The surface covered by this antibody Fv was a helix and its neighboring loops on a heavy-metal-associated domain-containing protein from Mucilaginibacter. It presented lysines, a glutamate, a serine and a phenylalanine.

Target sequence: MAASKTILFKTSMKCAGCVASVTPGLDALKEVRSWKADVSGAEKTLTVDAEETAIPIVVAVLEKVGFKAERIS

Starting Fv: VH: QVQLQQSGAEVKKPGESLKISCEASGYDLTFLDIGWVRQMPGKGLEWMGIIDPGTSETRYSPPFQGQVTITADRSITTAYLEWSSLKASDTAMYYCARSGMALGGGYFDPWGQGTLVTVSS VL: DIQMTQSPDSLAVSLGERATINCESSQTLVSSLSDNNLLAWYQQKPGQPPKLLISWADDLESGVPDRFSGSGSGTSFTLTISSLQAEDVAVYYCQQYHSSPPTFGQGTRLEIK

Structure prediction before any mutation:
């Protein structure tokens, strides 16, 4: 069984409305066990519990609706 | 990882119809938005239009509206570009490319290898 | 439509020297959703399809040498090659993806001096 990883992304999501817009796409990803966005601070982040193979797919979900995502851990 | 494979070069006469293809393959693919780009000999890149194969929704650049038809077949992950009646001015290289953003947006990566269409009498 | 104008149309640079290509848009490319600049740069070598170099104005695509960089904001953008190599001979295009239809600059031909 492959171990899940905690993957941290820096994102360009500015607010809760941005998070709402990506929520359906992220929730649909079977490769992602859980996720949490934090847009309250200066750095806007997305934390994802998933296999590393999910990284391009998570980036694609955010980009589809117009947000940049970059892995930082 | 995503690869786009286009159909082979075509030599046609004015007035003939033509349908060229762009097949997507690769790791863990969901069929993605496919755009078509024209490059006339010695010229730059022109965005022609795009299709969301999940919804079959299309959008065309105004010069190409009504001049070509973009379609897709989800069952074989293939997009098509079609002319009902070719003109000599349609002589060009035609690229397909994946767009990651909602219809009509996005940068293109990857690109197909191109299909050269030559139309001459 | 957003018009994209590159300068110069062609340019010759000595091996190992800096090459600079400019791209100007008729409207801002800053996204109201994300504050990012929605601009890409492509390289096209003879007989090949375009290759993505840079997205989001300054984000270097994986596998692209770090001598390539993008900068600029709003309506004015620059592609820089810090130390020109022989394999960098190509035509370079900017492309906006801020508004439909996406549009390309006319291209800049880069040659060895």
């Amino acid at each position: 069984m492959a171990a899940s990883k905690t993957i941290l992304f820096k994102t360009s999501m500015k607010c809760a409305g941005c998070v709402a817009s990506v929520t359906p796409g992220l929730d649909a990803l079977k490769e992602v066990r859980s996720w949490k966005a934090d847009v309250s601070g200066a750095e806007k982040t997305l934390t994802v519990d998933a296999e590393e193979t999910a990284i391009p797919i998570v980036v694609a979900v955010l980009e589809k609706v117009g947000f940049k995502a970059e892995r930082i851990s | 990882q995503v690869q786009l494979q286009q159909s082979g070069a075509e030599v046609k006469k004015p007035g003939e119809s033509l349908k060229i293809s762009c097949e997507a393959s690769g790791y863990d693919l969901t069929f993605l938005d496919i755009g078509w780009v024209r490059q006339m000999p010695g010229k730059g890149l022109e965005w022609m239009g795009i299709i969301d194969p999940g919804t079959s929704e299309t959008r065309y650049s105004p010069p190409f509206q009504g001049q070509v038809t973009i379609t897709a077949d989800r069952s074989i992950t293939t997009a098509y570009l079609e002319w009902s009646s070719l003109k000599a001015s349609d002589t060009a290289m035609y690229y397909c490319a994946r767009s990651g953003m909602a219809l009509g947006g996005g940068y293109f990566d990857p690109w197909g290898q191109g299909t050269l269409v030559t139309v001459s009498s | 439509d957003i018009q994209m104008t590159q300068s110069p149309d062609s340019l010759a640079v000595s091996l190992g020297e800096r090459a600079t290509i400019n791209c100007e848009s008729s409207q801002t490319l800053v996204s109201s959703l994300s504050d990012n600049n929605l601009l890409a740069w492509y390289q096209q070598k003879p007989g090949q399809p375009p290759k993505l170099l840079i997205s989001w104005a300054d984000d270097l695509e994986s596998g692209v040498p770090d001598r390539f960089s993008g900068s600029g904001s709003g309506t004015s953008f620059t592609l820089t090659i810090s130390s020109l190599q022989a394999e960098d001979v190509a035509v370079y295009y900017c492309q906006q993806y801020h508004s439909s239809p996406p549009t390309f600059g006319q291209g800049t031909r880069l040659e060895i001096k």

Every structure and effect described here was predicted by a computer model, and none was measured. Numbering runs sequentially along each chain, without an antibody numbering scheme. Binder residues are marked VH or VL, and unmarked residues belong to the target. Each mutant was built on, and compared with, the best design so far, called the template.

In VH p.Gly100Ile + VL p.Ser32Asp, the CDR-H3 glycine had grazed Ala60, Glu63 and Lys64, while the CDR-L1 serine had shared a backbone hydrogen bond with Lys14. The calculation strongly disfavored the mutant. No reliable pose emerged, but isoleucine may have crowded the helix where glycine fitted.

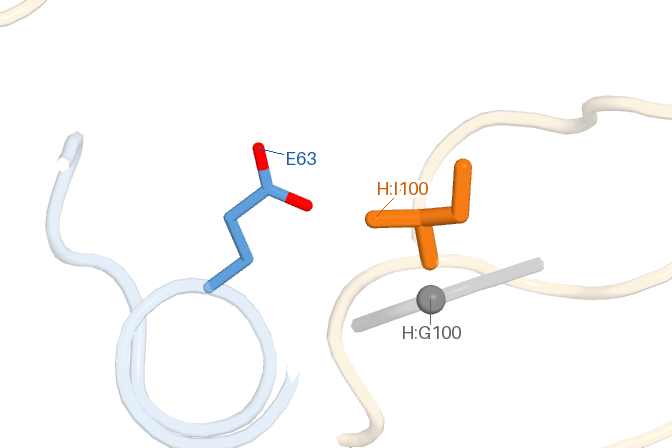
VH p.Gly100Ile near Glu63, with the old side chain gray, the new one orange and target residues blue. In every panel, a dashed line is a polar contact in that particular model; some don't hold up in repeat predictions, and the text doesn't count them.

VH p.Tyr107Asn + VL p.Asp35Tyr replaced a CDR-H3 tyrosine that lay against Glu63 and hydrogen-bonded to it, and a CDR-L1 aspartate salt-bridged to Lys14. The pair was computed to be highly unfavorable. The Fv could not be placed with confidence; shortening the tyrosine or removing the charge opposite Lys14 could each have been responsible.

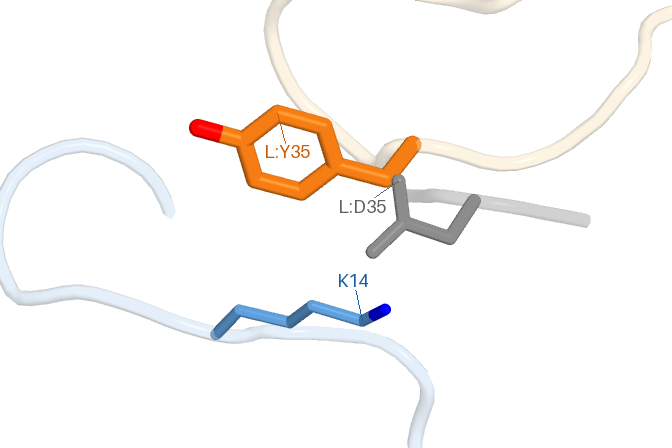
VL p.Asp35Tyr beside Lys14.

VL Leu33 had rested on Phe67, and VL Asp59, in CDR-L2, had formed a salt bridge with Lys68. Changing them through VL p.Leu33Ala + VL p.Asp59Glu was heavily disfavored by the calculation. The pose was uncertain. Alanine may have been too short to cover the ring, or the longer glutamate may have misplaced its charge.

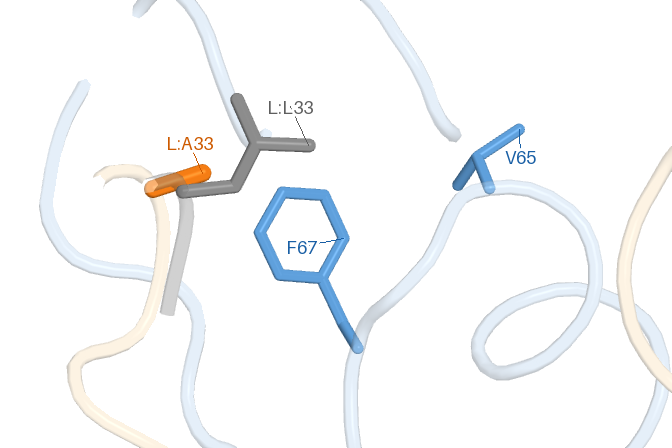
VL p.Leu33Ala with Val65 and Phe67.

VH p.Gly100Leu + VL p.Leu33Val altered the glycine skimming the helix and the leucine on Phe67. This mutant was computed to be very unfavorable and gave no dependable structure. Both bulky replacements of VH Gly100 were consistent with a shortage of room, although neither was tested alone.

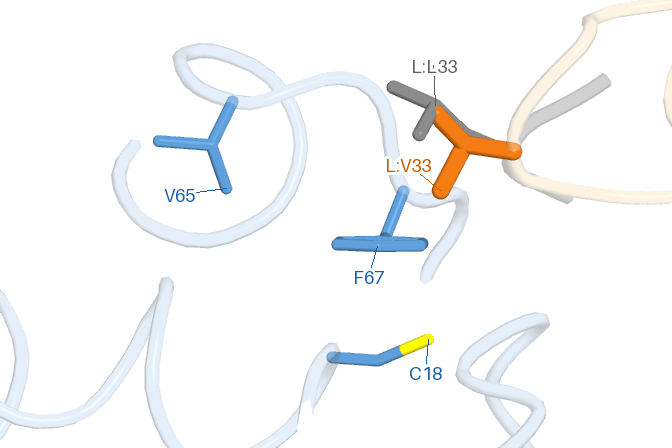
VL p.Leu33Val, laid onto the template's pose, with Cys18, Val65 and Phe67.

VL p.Ser32Arg + VL p.Trp56Thr exchanged the serine bonded to Lys14 and a CDR-L2 tryptophan lying across Glu63, Phe67 and Lys68. The calculation disfavored it by a wide margin, leaving its contacts unresolved. Threonine probably could not span that surface, and arginine may have been repelled by Lys14.

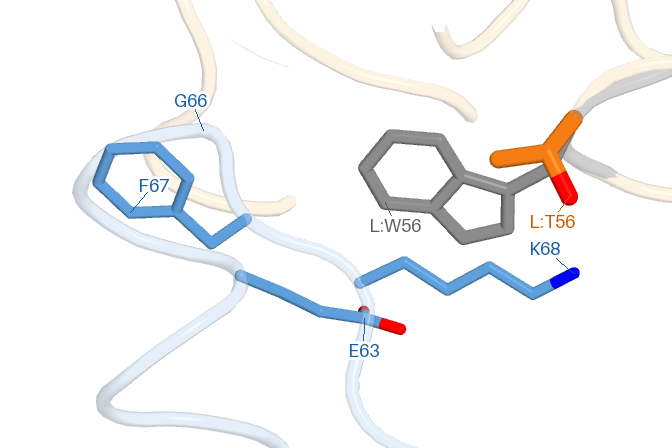
VL p.Trp56Thr, laid onto the template's pose, with Glu63, Gly66, Phe67 and Lys68.

In VH p.Tyr27Asn + VL p.Asp35Asn, the CDR-H1 tyrosine had made no persistent target contact, whereas the aspartate had paired with Lys14. The result was computed to be unfavorable. No trustworthy pose was found. Asparagine keeps aspartate's shape without its charge, so loss of the salt bridge was a plausible cause.

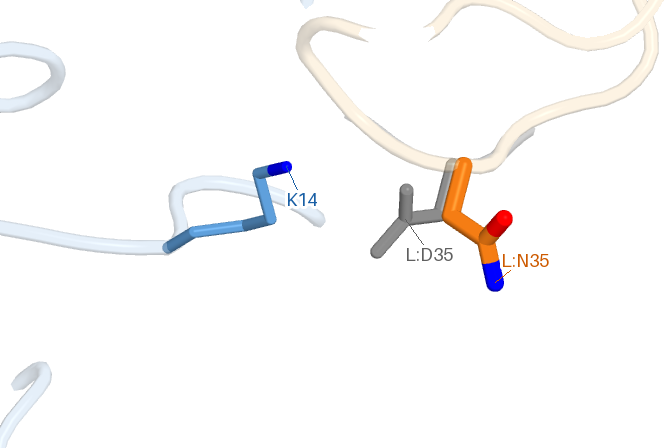
VL p.Asp35Asn, laid onto the template's pose, beside Lys14.

VL p.Leu33Gln changed only the leucine on Phe67. It was computed to be about neutral and was not kept. Glutamine still lay against the ring, and VH Phe31 gained a contact with Val61. Glutamine's methylene groups apparently could stand in for leucine despite its polar tip.

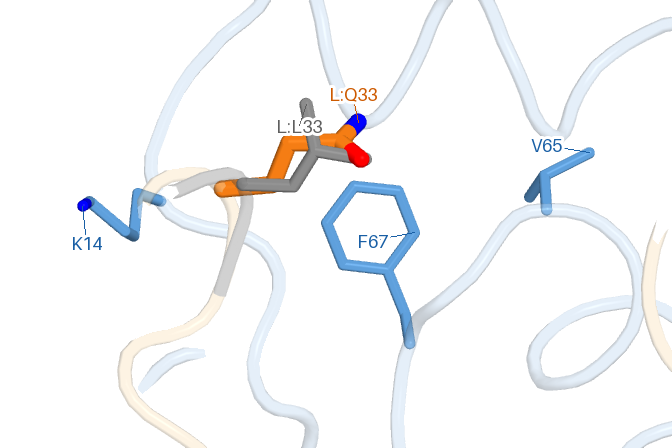
VL p.Leu33Gln with Lys14, Val65 and Phe67.

VH p.Tyr27Phe + VL p.Trp56Phe swapped two aromatics, the first without a regular target partner and the second touching Glu63, Phe67 and Lys68. The mutant was sharply disfavored by the calculation. Its placement was unreliable, and the likelier explanation was that a single ring covered less than the indole.

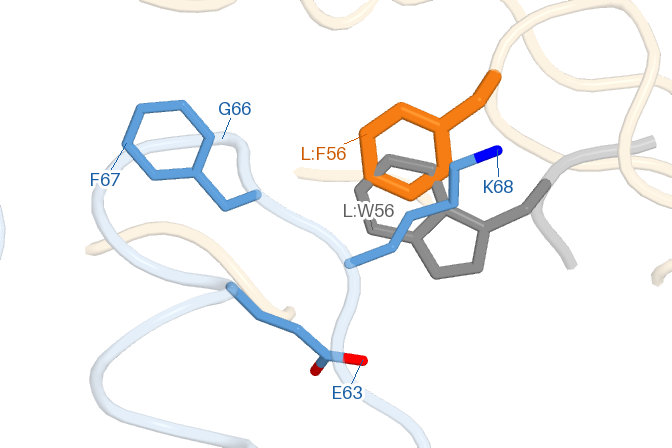
VL p.Trp56Phe with Glu63, Gly66, Phe67 and Lys68.

VH p.Asp28Tyr + VL p.Trp56Tyr replaced a CDR-H1 aspartate that brushed Ile57, along with the same tryptophan. It was computed to be strongly unfavorable, with no settled pose. Threonine, phenylalanine and tyrosine all pointed toward a need for tryptophan's broad face, though each had come with another substitution. The starting Fv remained the template.

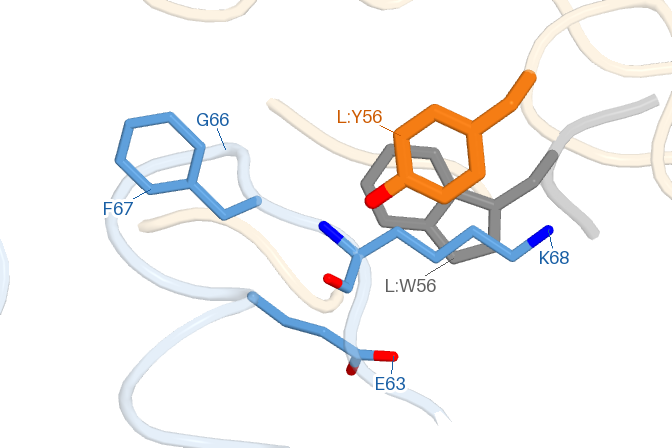
VL p.Trp56Tyr with Glu63, Gly66, Phe67 and Lys68.

In VH p.Phe108Leu + VL p.Asn36Asp, the CDR-H3 phenylalanine had no lasting target contact, and the CDR-L1 asparagine had hydrogen-bonded to Ser12. The calculation favored this mutant, which became the template. Aspartate kept the bond, and leucine gained no contact. A carboxylate may have suited this lysine-rich surface, but the substitutions' contributions could not be separated.

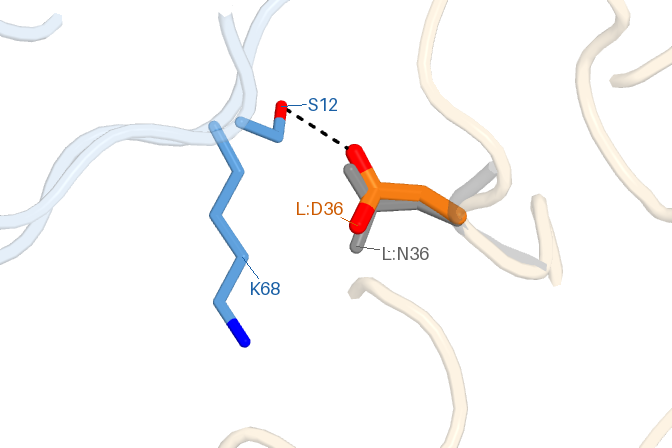
VL p.Asn36Asp with Ser12 and Lys68.

VH p.Leu29Val + VH p.Asp33Asn lay in CDR-H1. The leucine had no consistent partner, and the aspartate, salt-bridged to Lys64 at the start, only grazed it in this template. The pair was computed to be unfavorable. Asparagine still grazed Lys64 and valine added nothing, so the contacts did not explain the decline.

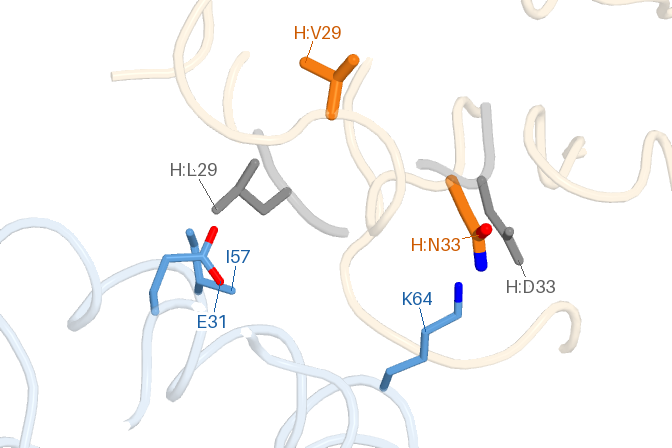
VH p.Leu29Val + VH p.Asp33Asn with Glu31, Ile57 and Lys64.

VH p.Gly104Thr added a side chain at a CDR-H3 position with no stable target contact. It was favored by the calculation and carried forward. Threonine did not engage the target either; it may have helped by limiting the loop's flexibility.

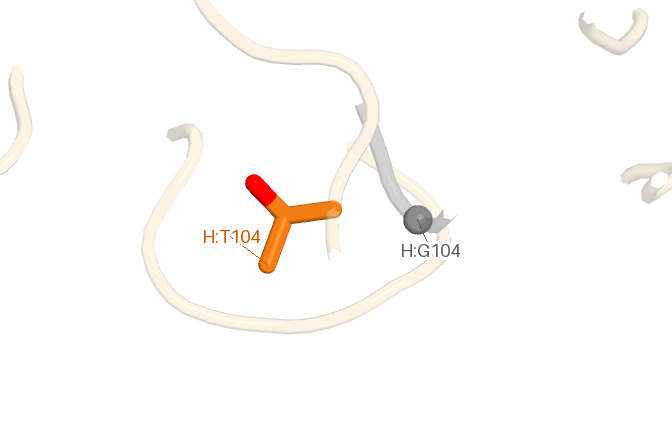
VH p.Gly104Thr, with no target residue close enough to draw.

VH p.Leu103Arg + VL p.Leu33Gln changed a noncontacting CDR-H3 leucine and the leucine on Phe67. Computed to be favorable, the mutant became the template. Glutamine again rested on Phe67, while arginine found no steady partner. Glutamine's earlier neutrality suggested a contribution from arginine, though the template had since changed and the contacts offered no mechanism.

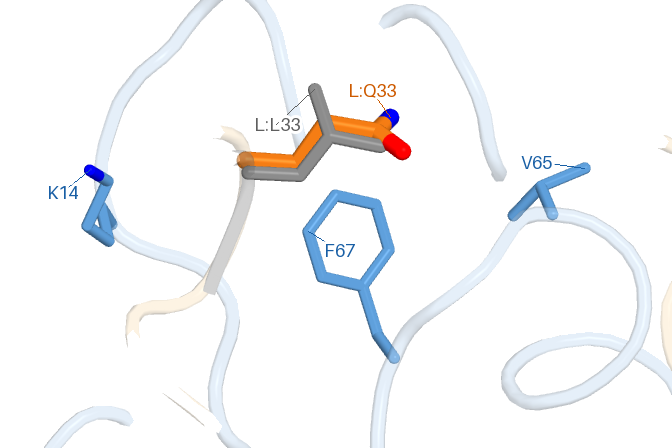
VL p.Leu33Gln near Lys14, Val65 and Phe67.

In VH p.Asp28Gly + VL p.Asp36Pro, the first aspartate had sat near the like charge of Glu31, and the second had bonded to Ser12. The calculation strongly disfavored the pair. Glycine made no contact, and proline pressed against Ser12 and Lys68 without the hydrogen bond. VL Ser34 left Phe67, and VH Phe31 traded Lys64 for Ile57. Proline may have distorted CDR-L1, outweighing any relief of repulsion.

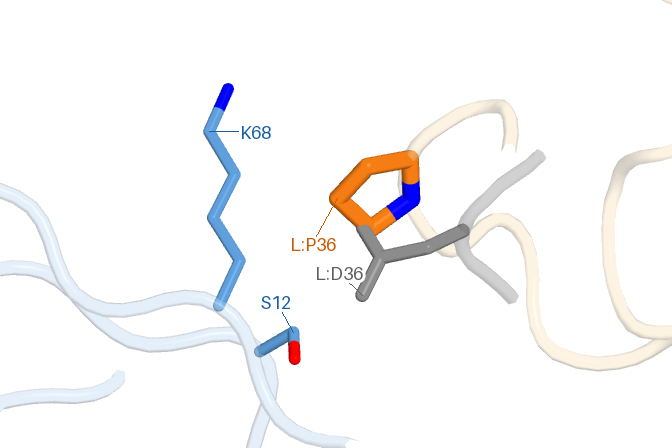
VL p.Asp36Pro with Ser12 and Lys68.

VH p.Tyr27Pro replaced the CDR-H1 tyrosine that lacked a regular target partner. The calculation was essentially indifferent, and the template stood. Proline made no lasting contact either. This tolerance hinted that the earlier losses involving VH Tyr27 had come from the accompanying VL substitutions.

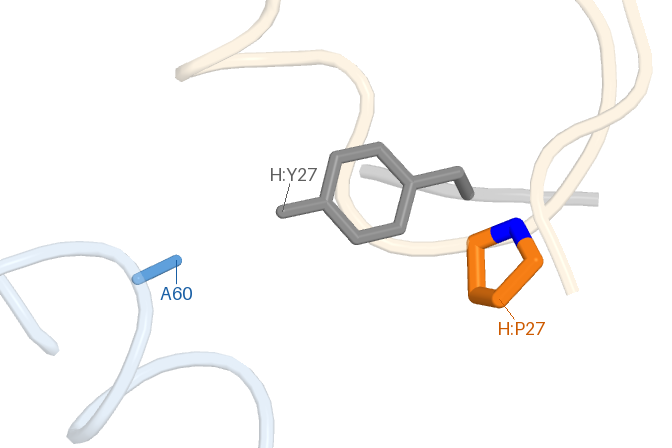
VH p.Tyr27Pro near Ala60.

VH p.Phe31Gln + VH p.Tyr107Val removed a CDR-H1 ring lying on Leu29, Val61 and Lys64, and the tyrosine bonded to Glu63. The mutant was computed to be highly unfavorable. Glutamine only brushed Lys64, valine scarcely reached Glu63, and VL Trp56 lost its packing against Glu63. Reduced coverage of the helix probably explained the loss.

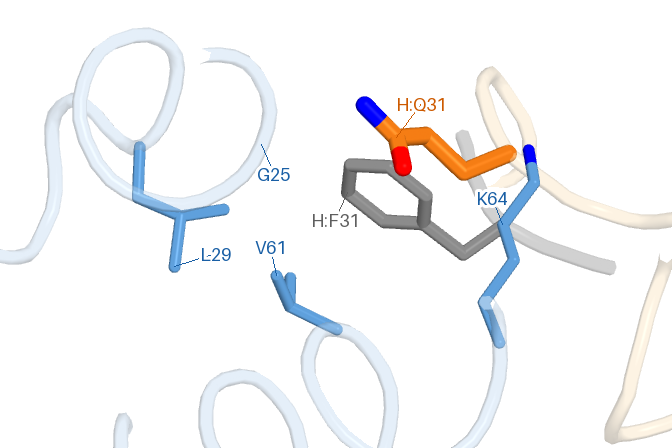
VH p.Phe31Gln with Gly25, Leu29, Val61 and Lys64.

VH p.Leu32Gly + VH p.Ser99Ala trimmed residues in CDR-H1 and CDR-H3, neither in sustained contact with the target. The calculation favored the mutant, making it the template. Neither new residue engaged the target, while Lys64 lost its packing with VH Phe31 and a salt bridge to VH Asp33 that had reappeared. The contacts did not account for the gain.

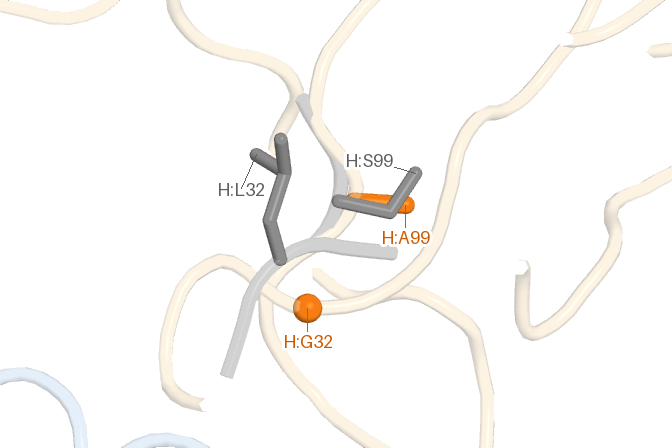
VH p.Leu32Gly + VH p.Ser99Ala, with no target residue close enough to draw.

VH p.Tyr107Arg + VL p.Asp35Asn changed the tyrosine on Glu63 and the aspartate paired with Lys14. It was heavily disfavored by the calculation and yielded no reliable pose. Although arginine can pair with glutamate, any such attraction apparently did not offset losing the ring, the charge opposite Lys14, or both.

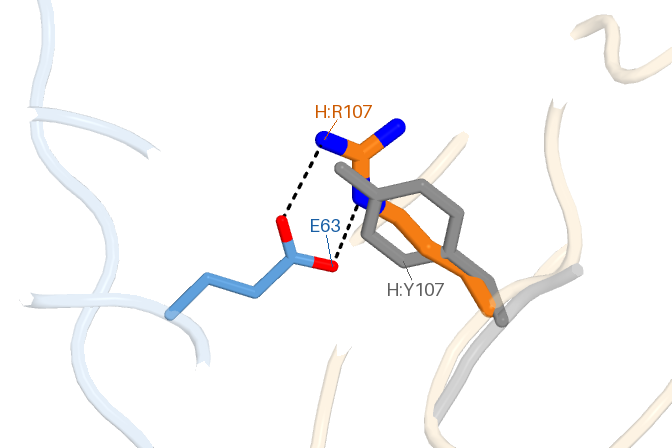
VH p.Tyr107Arg beside Glu63.

The best design carried VH p.Leu32Gly + VH p.Ser99Ala + VH p.Leu103Arg + VH p.Gly104Thr + VH p.Phe108Leu + VL p.Leu33Gln + VL p.Asn36Asp. It was computed to be far more favorable than the start, with a confidently predicted interface.

Best design: VH: QVQLQQSGAEVKKPGESLKISCEASGYDLTFGDIGWVRQMPGKGLEWMGIIDPGTSETRYSPPFQGQVTITADRSITTAYLEWSSLKASDTAMYYCARAGMARTGGYLDPWGQGTLVTVSS VL: DIQMTQSPDSLAVSLGERATINCESSQTLVSSQSDDNLLAWYQQKPGQPPKLLISWADDLESGVPDRFSGSGSGTSFTLTISSLQAEDVAVYYCQQYHSSPPTFGQGTRLEIK

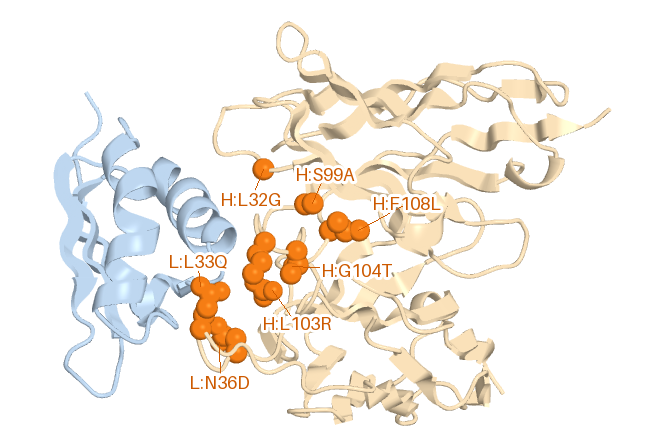
The whole final complex, with the target pale blue, the binder pale orange and side chains that differ from the start as orange spheres.

Along the target helix and the loop after it, the predictions favored a close approach by CDR-H3. VH Gly100 and VH Ala102 made main-chain hydrogen bonds to the backbone of Lys64, VH Met101 covered Gly66, and VH Tyr107 offered Glu63 both a ring and a hydrogen bond. VL Trp56 also bonded to Glu63 while spreading across Phe67 and Lys68.

Around the target loops, they favored acids and small polar residues: VL Asp35 and VL Ser32 at Lys14, VL Asp36 and VL Ser34 at Ser12, and VL Asp58 and VL Asp59 at Lys68. Phe67 accepted either leucine or glutamine from VL position 33.

The changes to avoid, all inferred from paired substitutions, were bulk at VH Gly100, smaller side chains at VL Trp56, loss of the ring at VH Tyr107, loss of charge at VL Asp35 and proline at VL position 36. Every predicted gain preserved these features and included a change to a VH loop residue with no steady target contact.